Interviewer: The target is an S1 motif domain-containing protein from Candidatus Micrarchaeota, possibly just one domain of it: MERRVVLPGEKIAEGRINAPNTFFGDNTTYAAVIGMVDDEGRYIPLENRYRAMVGDVVVGIVTDVRHAGYEVDLNLPEGGFIPTRDVRLTLQLGDFVICRVKSVSEVGDVDLGEVRRLPKGKIVDFPSAKVPRLIGKKSSMINLLKDYAGGDIMVGNNGYVWMSERCDMPLLLKAIKLVERKAHKSGLTDEVAAMLSKERGARPERAPEEGEQIQGEQYG

The starting design is a 67-residue minibinder: DDDDYEERLLRRLLRRVFARFGARNSKKEVLETMKKLFERLIERYDDEEIERLEKVFEEVYEEIMRR

Here is the predicted structure of the unmutated complex.
Amino acid sequence: MERRVVLPGEKIAEGRINAPNTFFGDNTTYAAVIGMVDDEGRYIPLENRYRAMVGDVVVGIVTDVRHAGYEVDLNLPEGGFIPTRDVRLTLQLGDFVICRVKSVSEVGDVDLGEVRRLPKGKIVDFPSAKVPRLIGKKSSMINLLKDYAGGDIMVGNNGYVWMSERCDMPLLLKAIKLVERKAHKSGLTDEVAAMLSKERGARPERAPEEGEQIQGEQYG
Amino acid sequence: DDDDYEERLLRRLLRRVFARFGARNSKKEVLETMKKLFERLIERYDDEEIERLEKVFEEVYEEIMRR
């Protein structure tokens, strides 16, 4: 067999293979992330992805509504699940949520709780490995971004960043891109502050929260 | 393109939906879910953004139809 690249959801093999970054269903093993299948049929993942940990605060997108609860995309091959018993609100396909990881199964399934619906806005798919830099020490970077946003921002440990409709999207996307490109550099917070100040020309003031409630709460 | 967060999100989201549901649902059911997700995600976008993202949706759609 020739080596081949496999995309998420492509079949790797019949039967169960106990390999990282795979999932199993209907007597078939599938790739969970982009990878390669070598000449011997072994699956070699090409990416390391966000790895859910109990206690993480994540941003998600509802991808299925079921009687027992909701499936949520978490920027993971494995989805998250919100049991109906854990929420009083009704979610719809495509709703944005912020949640806490309550448990992670041996196969990587994630159970979610402490669920809040987020209003309409945009989600940015930011590299989860770089999220600590986007937040910054003592929340320095994220607070800087919020000061210039004109709306609300929620950052998930999973790399999903939600921004409310009122946000200055071009300005924030420019800042977020700068953080992504230069995550390894010292002095980045000052550089981002200088860029934001130059683009706006004024001292920022944080806008009122656009969510369900005005709260200063950030899950992290 | 590295600089387009919206295209990156949509492409990855749709591929994950297919990956998770394709083993247990028909291709038609998965594609209907993808279409609904797309419509909800672009609800507040302007016409130029929608046109651009529609091309991304179509690329992923055709990719899935081939499989």

Where do they meet?

Designer: The binder's first helix lies across target strands bearing I61, T63, D73 and V124, and reaches the target helix bearing K177 and E180. Its second helix covers target L93 and F96. All structures and outcomes here are computed, not measured, so real binding may differ. Each design is compared with the template, the best one so far.

Interviewer: What does Y5->F + E49->R do?

Designer: Computed binding goes down sharply, with no reliable pose. Binder Y5 loses the hydroxyl that bonds to target E180, and a positive charge replaces E49, the partner of target K122. Either could be responsible.

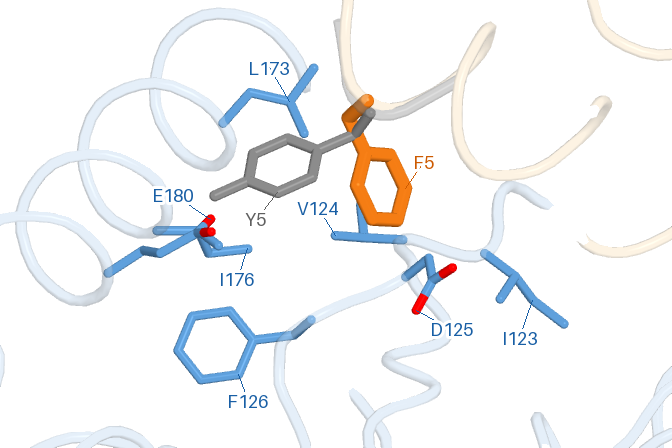
Y5->F overlaid on the template's pose near target V124 and E180, with the old side chain gray, the new orange and target residues blue. Throughout, dashed lines are the polar contacts of just the one model drawn; the text counts only contacts that most of the models share.

Interviewer: And L9->F + E48->K?

Designer: This is predicted to bind better and becomes the template. Binder F9 keeps leucine's contacts with target I123, D125 and Y160, while binder L13 takes over target I61. Position 48 makes no lasting contact either way, so the ring is the likelier contributor, though it isn't tested alone.

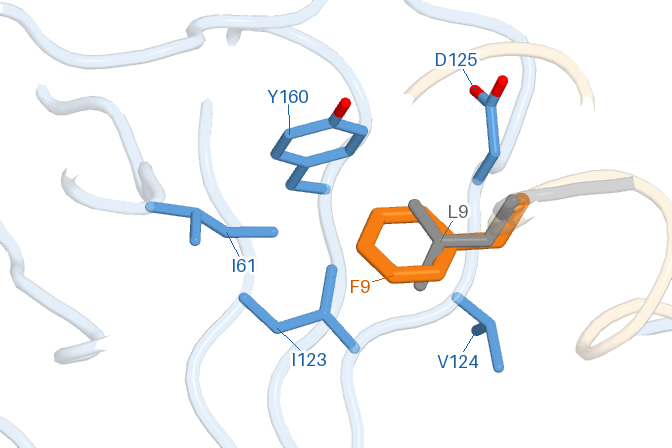
L9->F beside target I123, D125 and Y160.

Interviewer: How does Y5->H + R12->H fare?

Designer: It comes out behind in the prediction. Binder H5 still hydrogen-bonds to target E180 but no longer reaches I176. Binder H12 only grazes target D125, where arginine forms salt bridges with both D125 and E47.

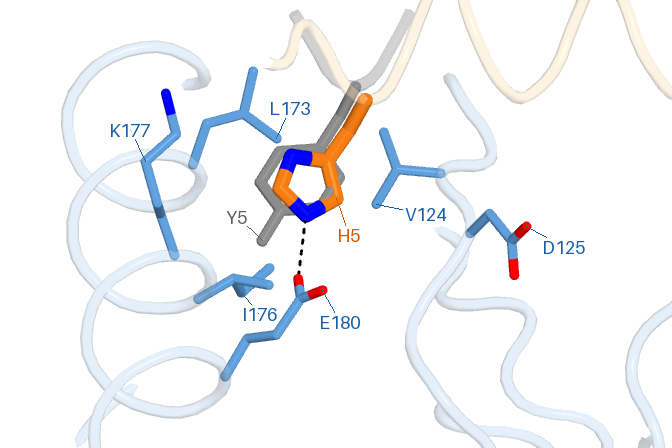
Y5->H among target V124, I176 and E180.

Interviewer: What about E6->Y?

Designer: The substitution is predicted to be beneficial and joins the template. It gives up a salt bridge to target K122, but the ring rests against that lysine, V124 and L173. Binder Y5 also gains target L173, and F9 gains V124. Covering this nonpolar patch apparently outweighs the charge pair.

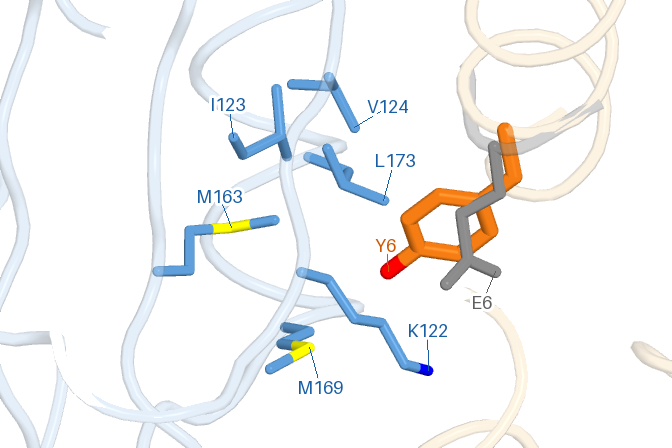
E6->Y beside target K122, V124 and L173.

Interviewer: And L13->Y + R15->M?

Designer: The pair is predicted to be very harmful, leaving no trustworthy pose. In the template, binder L13 touches target I61 and D73, and R15 touches target P8. A buried hydroxyl might be costly, but the two effects can't be separated.

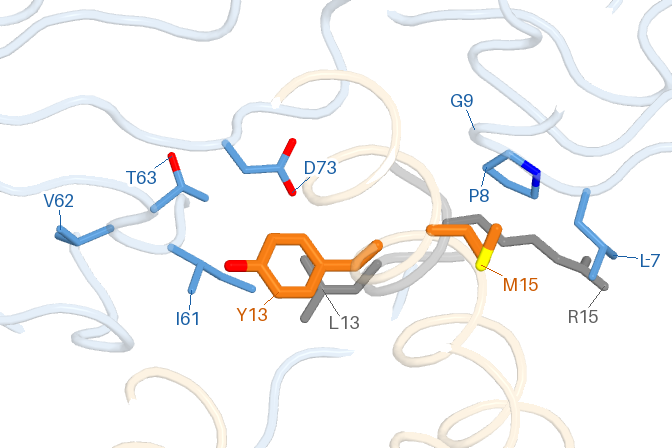
L13->Y + R15->M near target I61, D73 and P8.

Interviewer: What happens with R12->Y?

Designer: Computed binding falls steeply, and the model can't place the binder with confidence. Tyrosine cannot replace arginine's salt bridges to target E47 and D125. Like the histidine design, this suggests that the spot needs a positive charge.

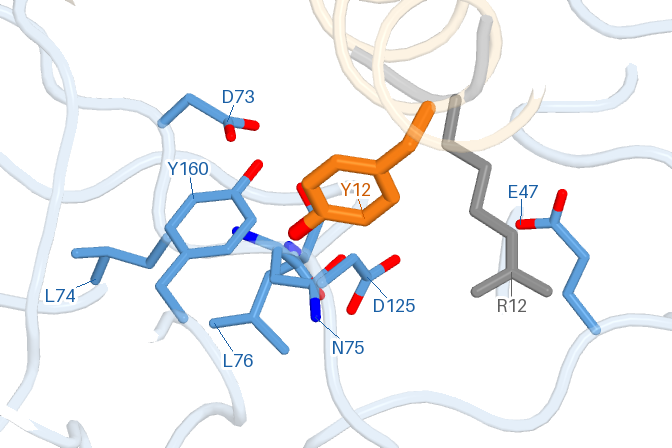
R12->Y overlaid on the template's pose near target E47 and D125.

Interviewer: How about F18->E + R44->E?

Designer: That is predicted to bind worse. Binder position 18, in the first helix, hardly meets the target either way. In the binder's loop, E44 gains a backbone hydrogen bond to target K122, but turns a salt bridge with target E165 into a like-charge pairing. That repulsion may contribute.

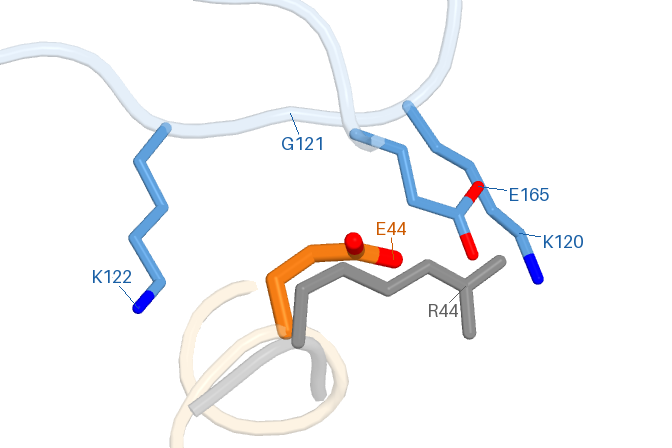
R44->E near target K120, K122 and E165.

Interviewer: And L37->M, in the second helix?

Designer: It is predicted to be deleterious. Methionine keeps target L93 and adds T63, but contacts with target V124, F23 and K120 are lost elsewhere. The longer chain may nudge the binder out of position.

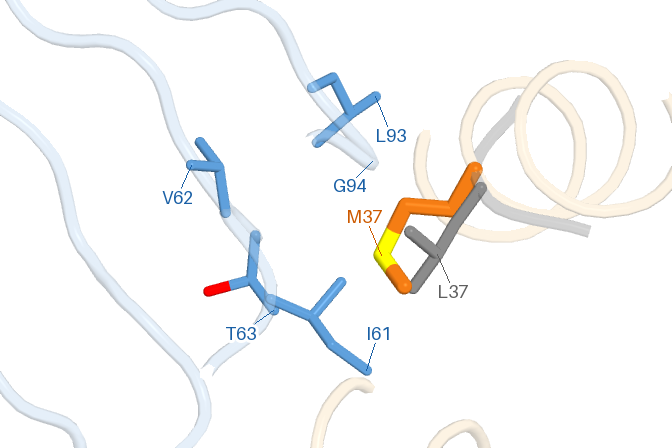
L37->M beside target T63 and L93.

Interviewer: What of Y5->R + R20->F?

Designer: It comes out far behind in the prediction. Binder R5 pairs with target E180 but abandons L173, I176 and K177, so charge seems a poor replacement for the ring. Binder F20 also gives up a salt bridge with target E71, as does binder R24.

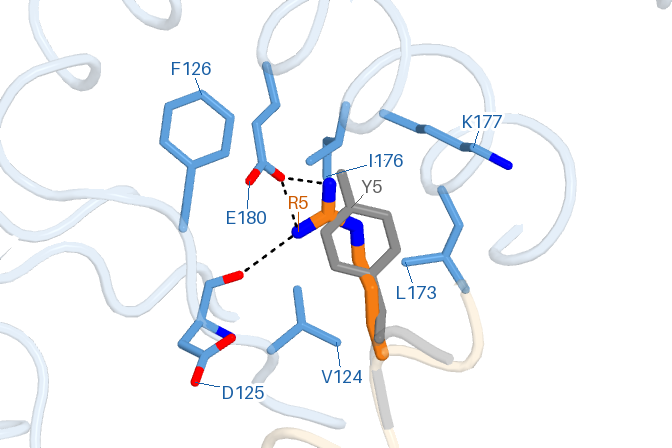
Y5->R among target L173, I176 and E180.

Interviewer: And R24->Q + R67->H?

Designer: This is predicted to be neutral, so the template stays. Binder R24 loses its salt bridge to target E71, along with an unfavorable approach to target R66. The binder's last residue lets go of target P8, G9 and E10. These contacts look dispensable.

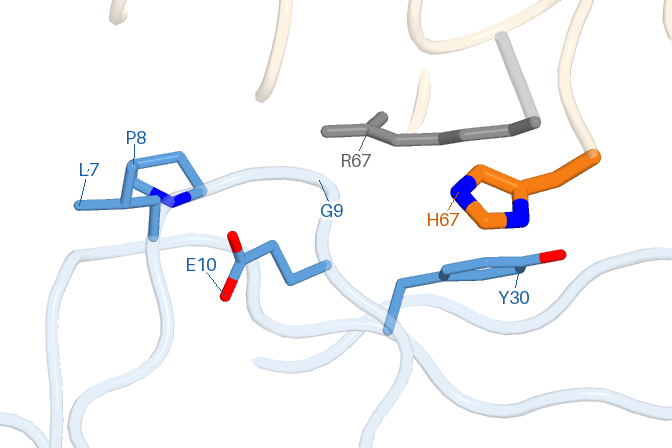
R67->H near target P8, G9 and E10.

Interviewer: What does A23->V + E49->D do?

Designer: Computed binding drops heavily, and no dependable pose remains. Binder A23 sits against target F23, where valine may be too bulky. In the third helix, aspartate may be too short to keep E49's salt bridge with target K122.

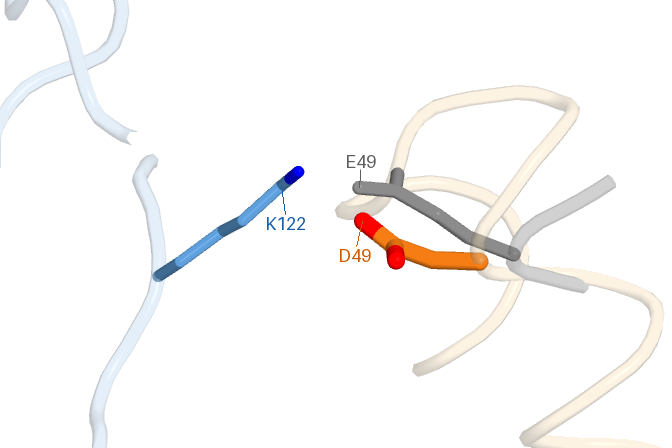
E49->D overlaid on the template's pose near target K122.

Interviewer: How does L13->F + F21->Q do?

Designer: It comes out ahead in the prediction and is the new template. Binder F13 keeps target I61 and D73 and adds T63. Binder Q21 trades packing against target T63 and D64 for a hydrogen bond to T63's backbone, and binder R24 gains a salt bridge to D64. Either substitution may help. A ring evidently fits at 13, so bulk alone is unlikely to explain the tyrosine design.

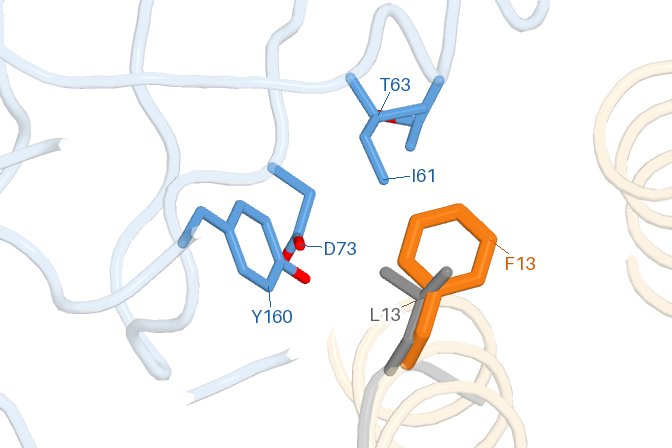
L13->F beside target I61, T63 and D73.

Interviewer: And G22->K + R44->N?

Designer: Computed binding is about unchanged, and the template stands. Binder position 22 has no stable target contact before or after. Binder N44 exchanges the salt bridge with target E165 for a hydrogen bond to the backbone of target G121.

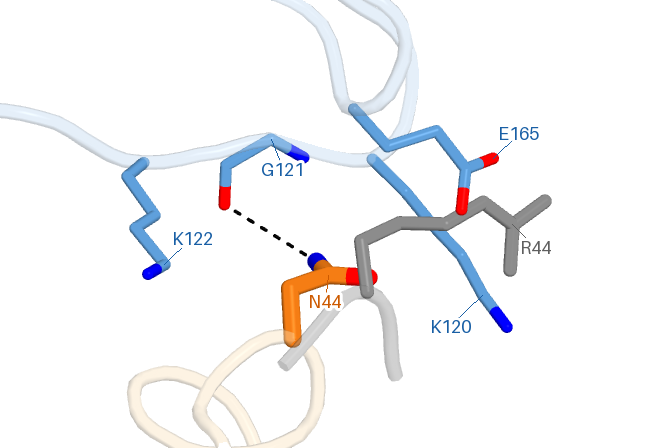
R44->N near target G121 and E165.

Interviewer: What about Y6->L + L37->R?

Designer: This is predicted to bind far worse, with no convincing pose. It removes the binder's ring from target V124 and L173 and puts a charge where leucine meets target T63 and L93. Both plausibly spoil nonpolar packing.

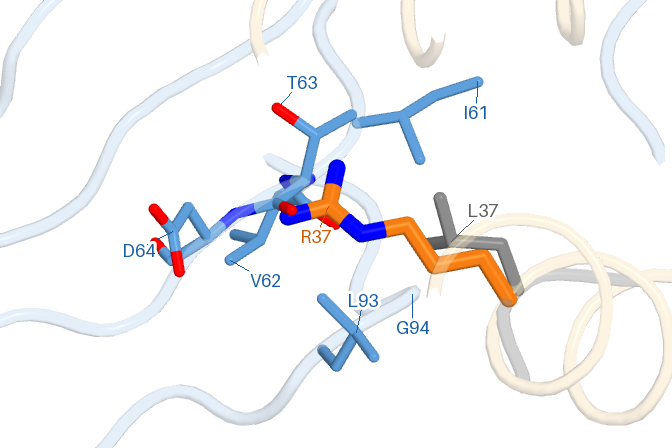
L37->R overlaid on the template's pose near target T63 and L93.

Interviewer: And R44->N alone?

Designer: It is predicted to be harmless, though no gain, and isn't kept. Asparagine again bonds to the backbone of target G121. That bond, plus relief from arginine's repulsion with target K120, may offset losing E165.

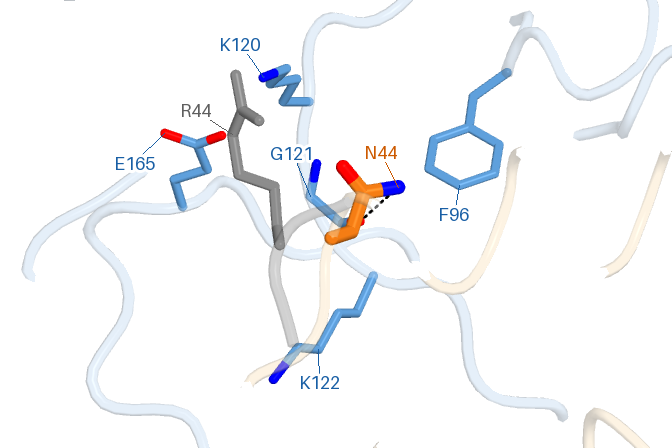
R44->N beside target K120, G121 and E165.

Interviewer: What does R20->I + R44->N give?

Designer: Computed binding holds roughly level, so the template is unchanged. Binder N44 behaves much as before. Binder I20 loses the salt bridge to target E71 and lies against target P77 and E78. That bridge therefore seems optional, and its loss probably doesn't explain the Y5->R + R20->F result.

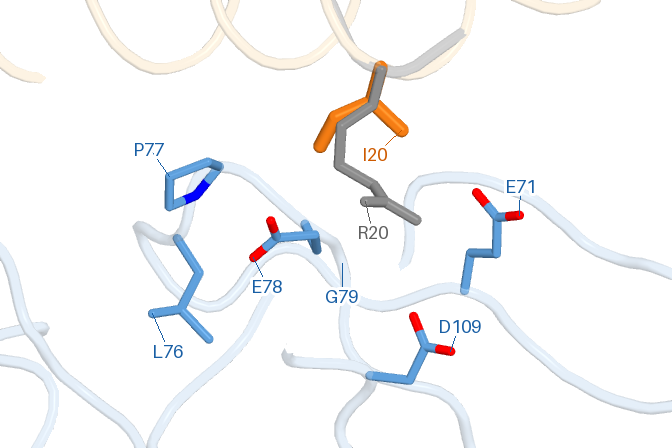
R20->I near target E71, P77 and E78.

Interviewer: And R20->K + L37->K?

Designer: The pair is predicted to be strongly deleterious. Binder K20 retains the bridge to target E71. Binder K37 bonds to the backbone of target T63 but leaves L93, while binder Q21 loses its own bond to that backbone. I suspect position 37, since every design replacing its leucine falls behind.

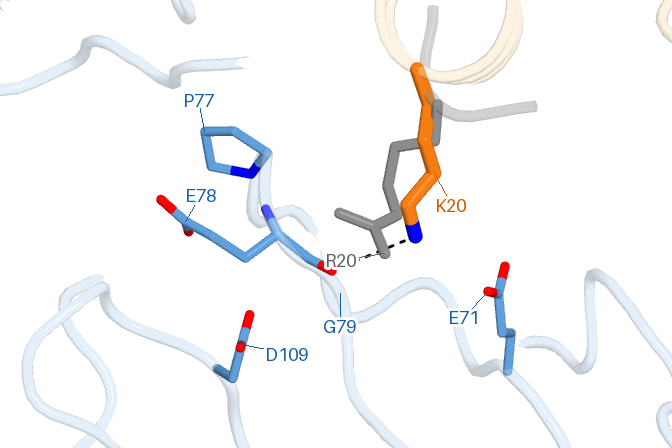
R20->K near target E71 and E78.

Interviewer: Which design is best overall?

Designer: The one carrying E6->Y + L9->F + L13->F + F21->Q + E48->K. It is predicted to bind far better than the start, with a confidently modelled interface: DDDDYYERFLRRFLRRVFARQGARNSKKEVLETMKKLFERLIERYDDKEIERLEKVFEEVYEEIMRR

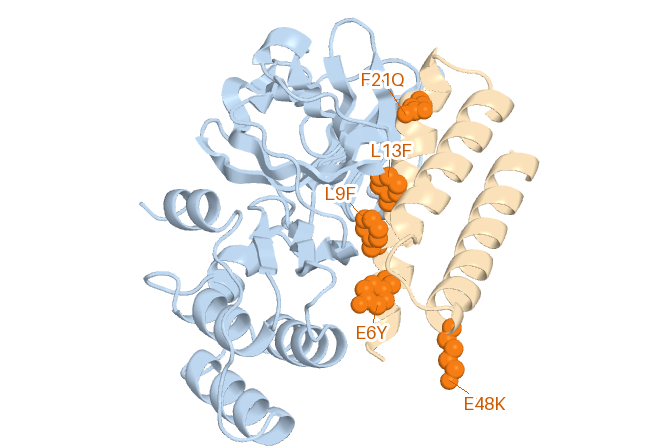
The final complex, with the target pale blue, the binder pale orange and side chains that differ from the start as orange spheres.

Interviewer: So what does this target want from a binder?

Designer: The predictions favor a row of aromatic rings along the binder's first helix: tyrosines at 5 and 6 over target V124 and L173, and phenylalanines at 9 and 13 around target I61. Polar contacts flank them, with binder Y5 bonding to target E180, R12 pairing with target D125 and Q21 reaching the backbone of target T63. Binder R8 and R16 also pair with target acids, but are never varied. In the second helix, the predictions favor leucine at 37 against target L93.

Binder positions 20, 22, 24, 44 and 67 tolerate some change. The clearest things to avoid are tyrosine at 12 and methionine at 37. On the weaker evidence of paired substitutions, the predictions also disfavor a positive charge at 37, tyrosine at 13, and replacing Y5 or E49.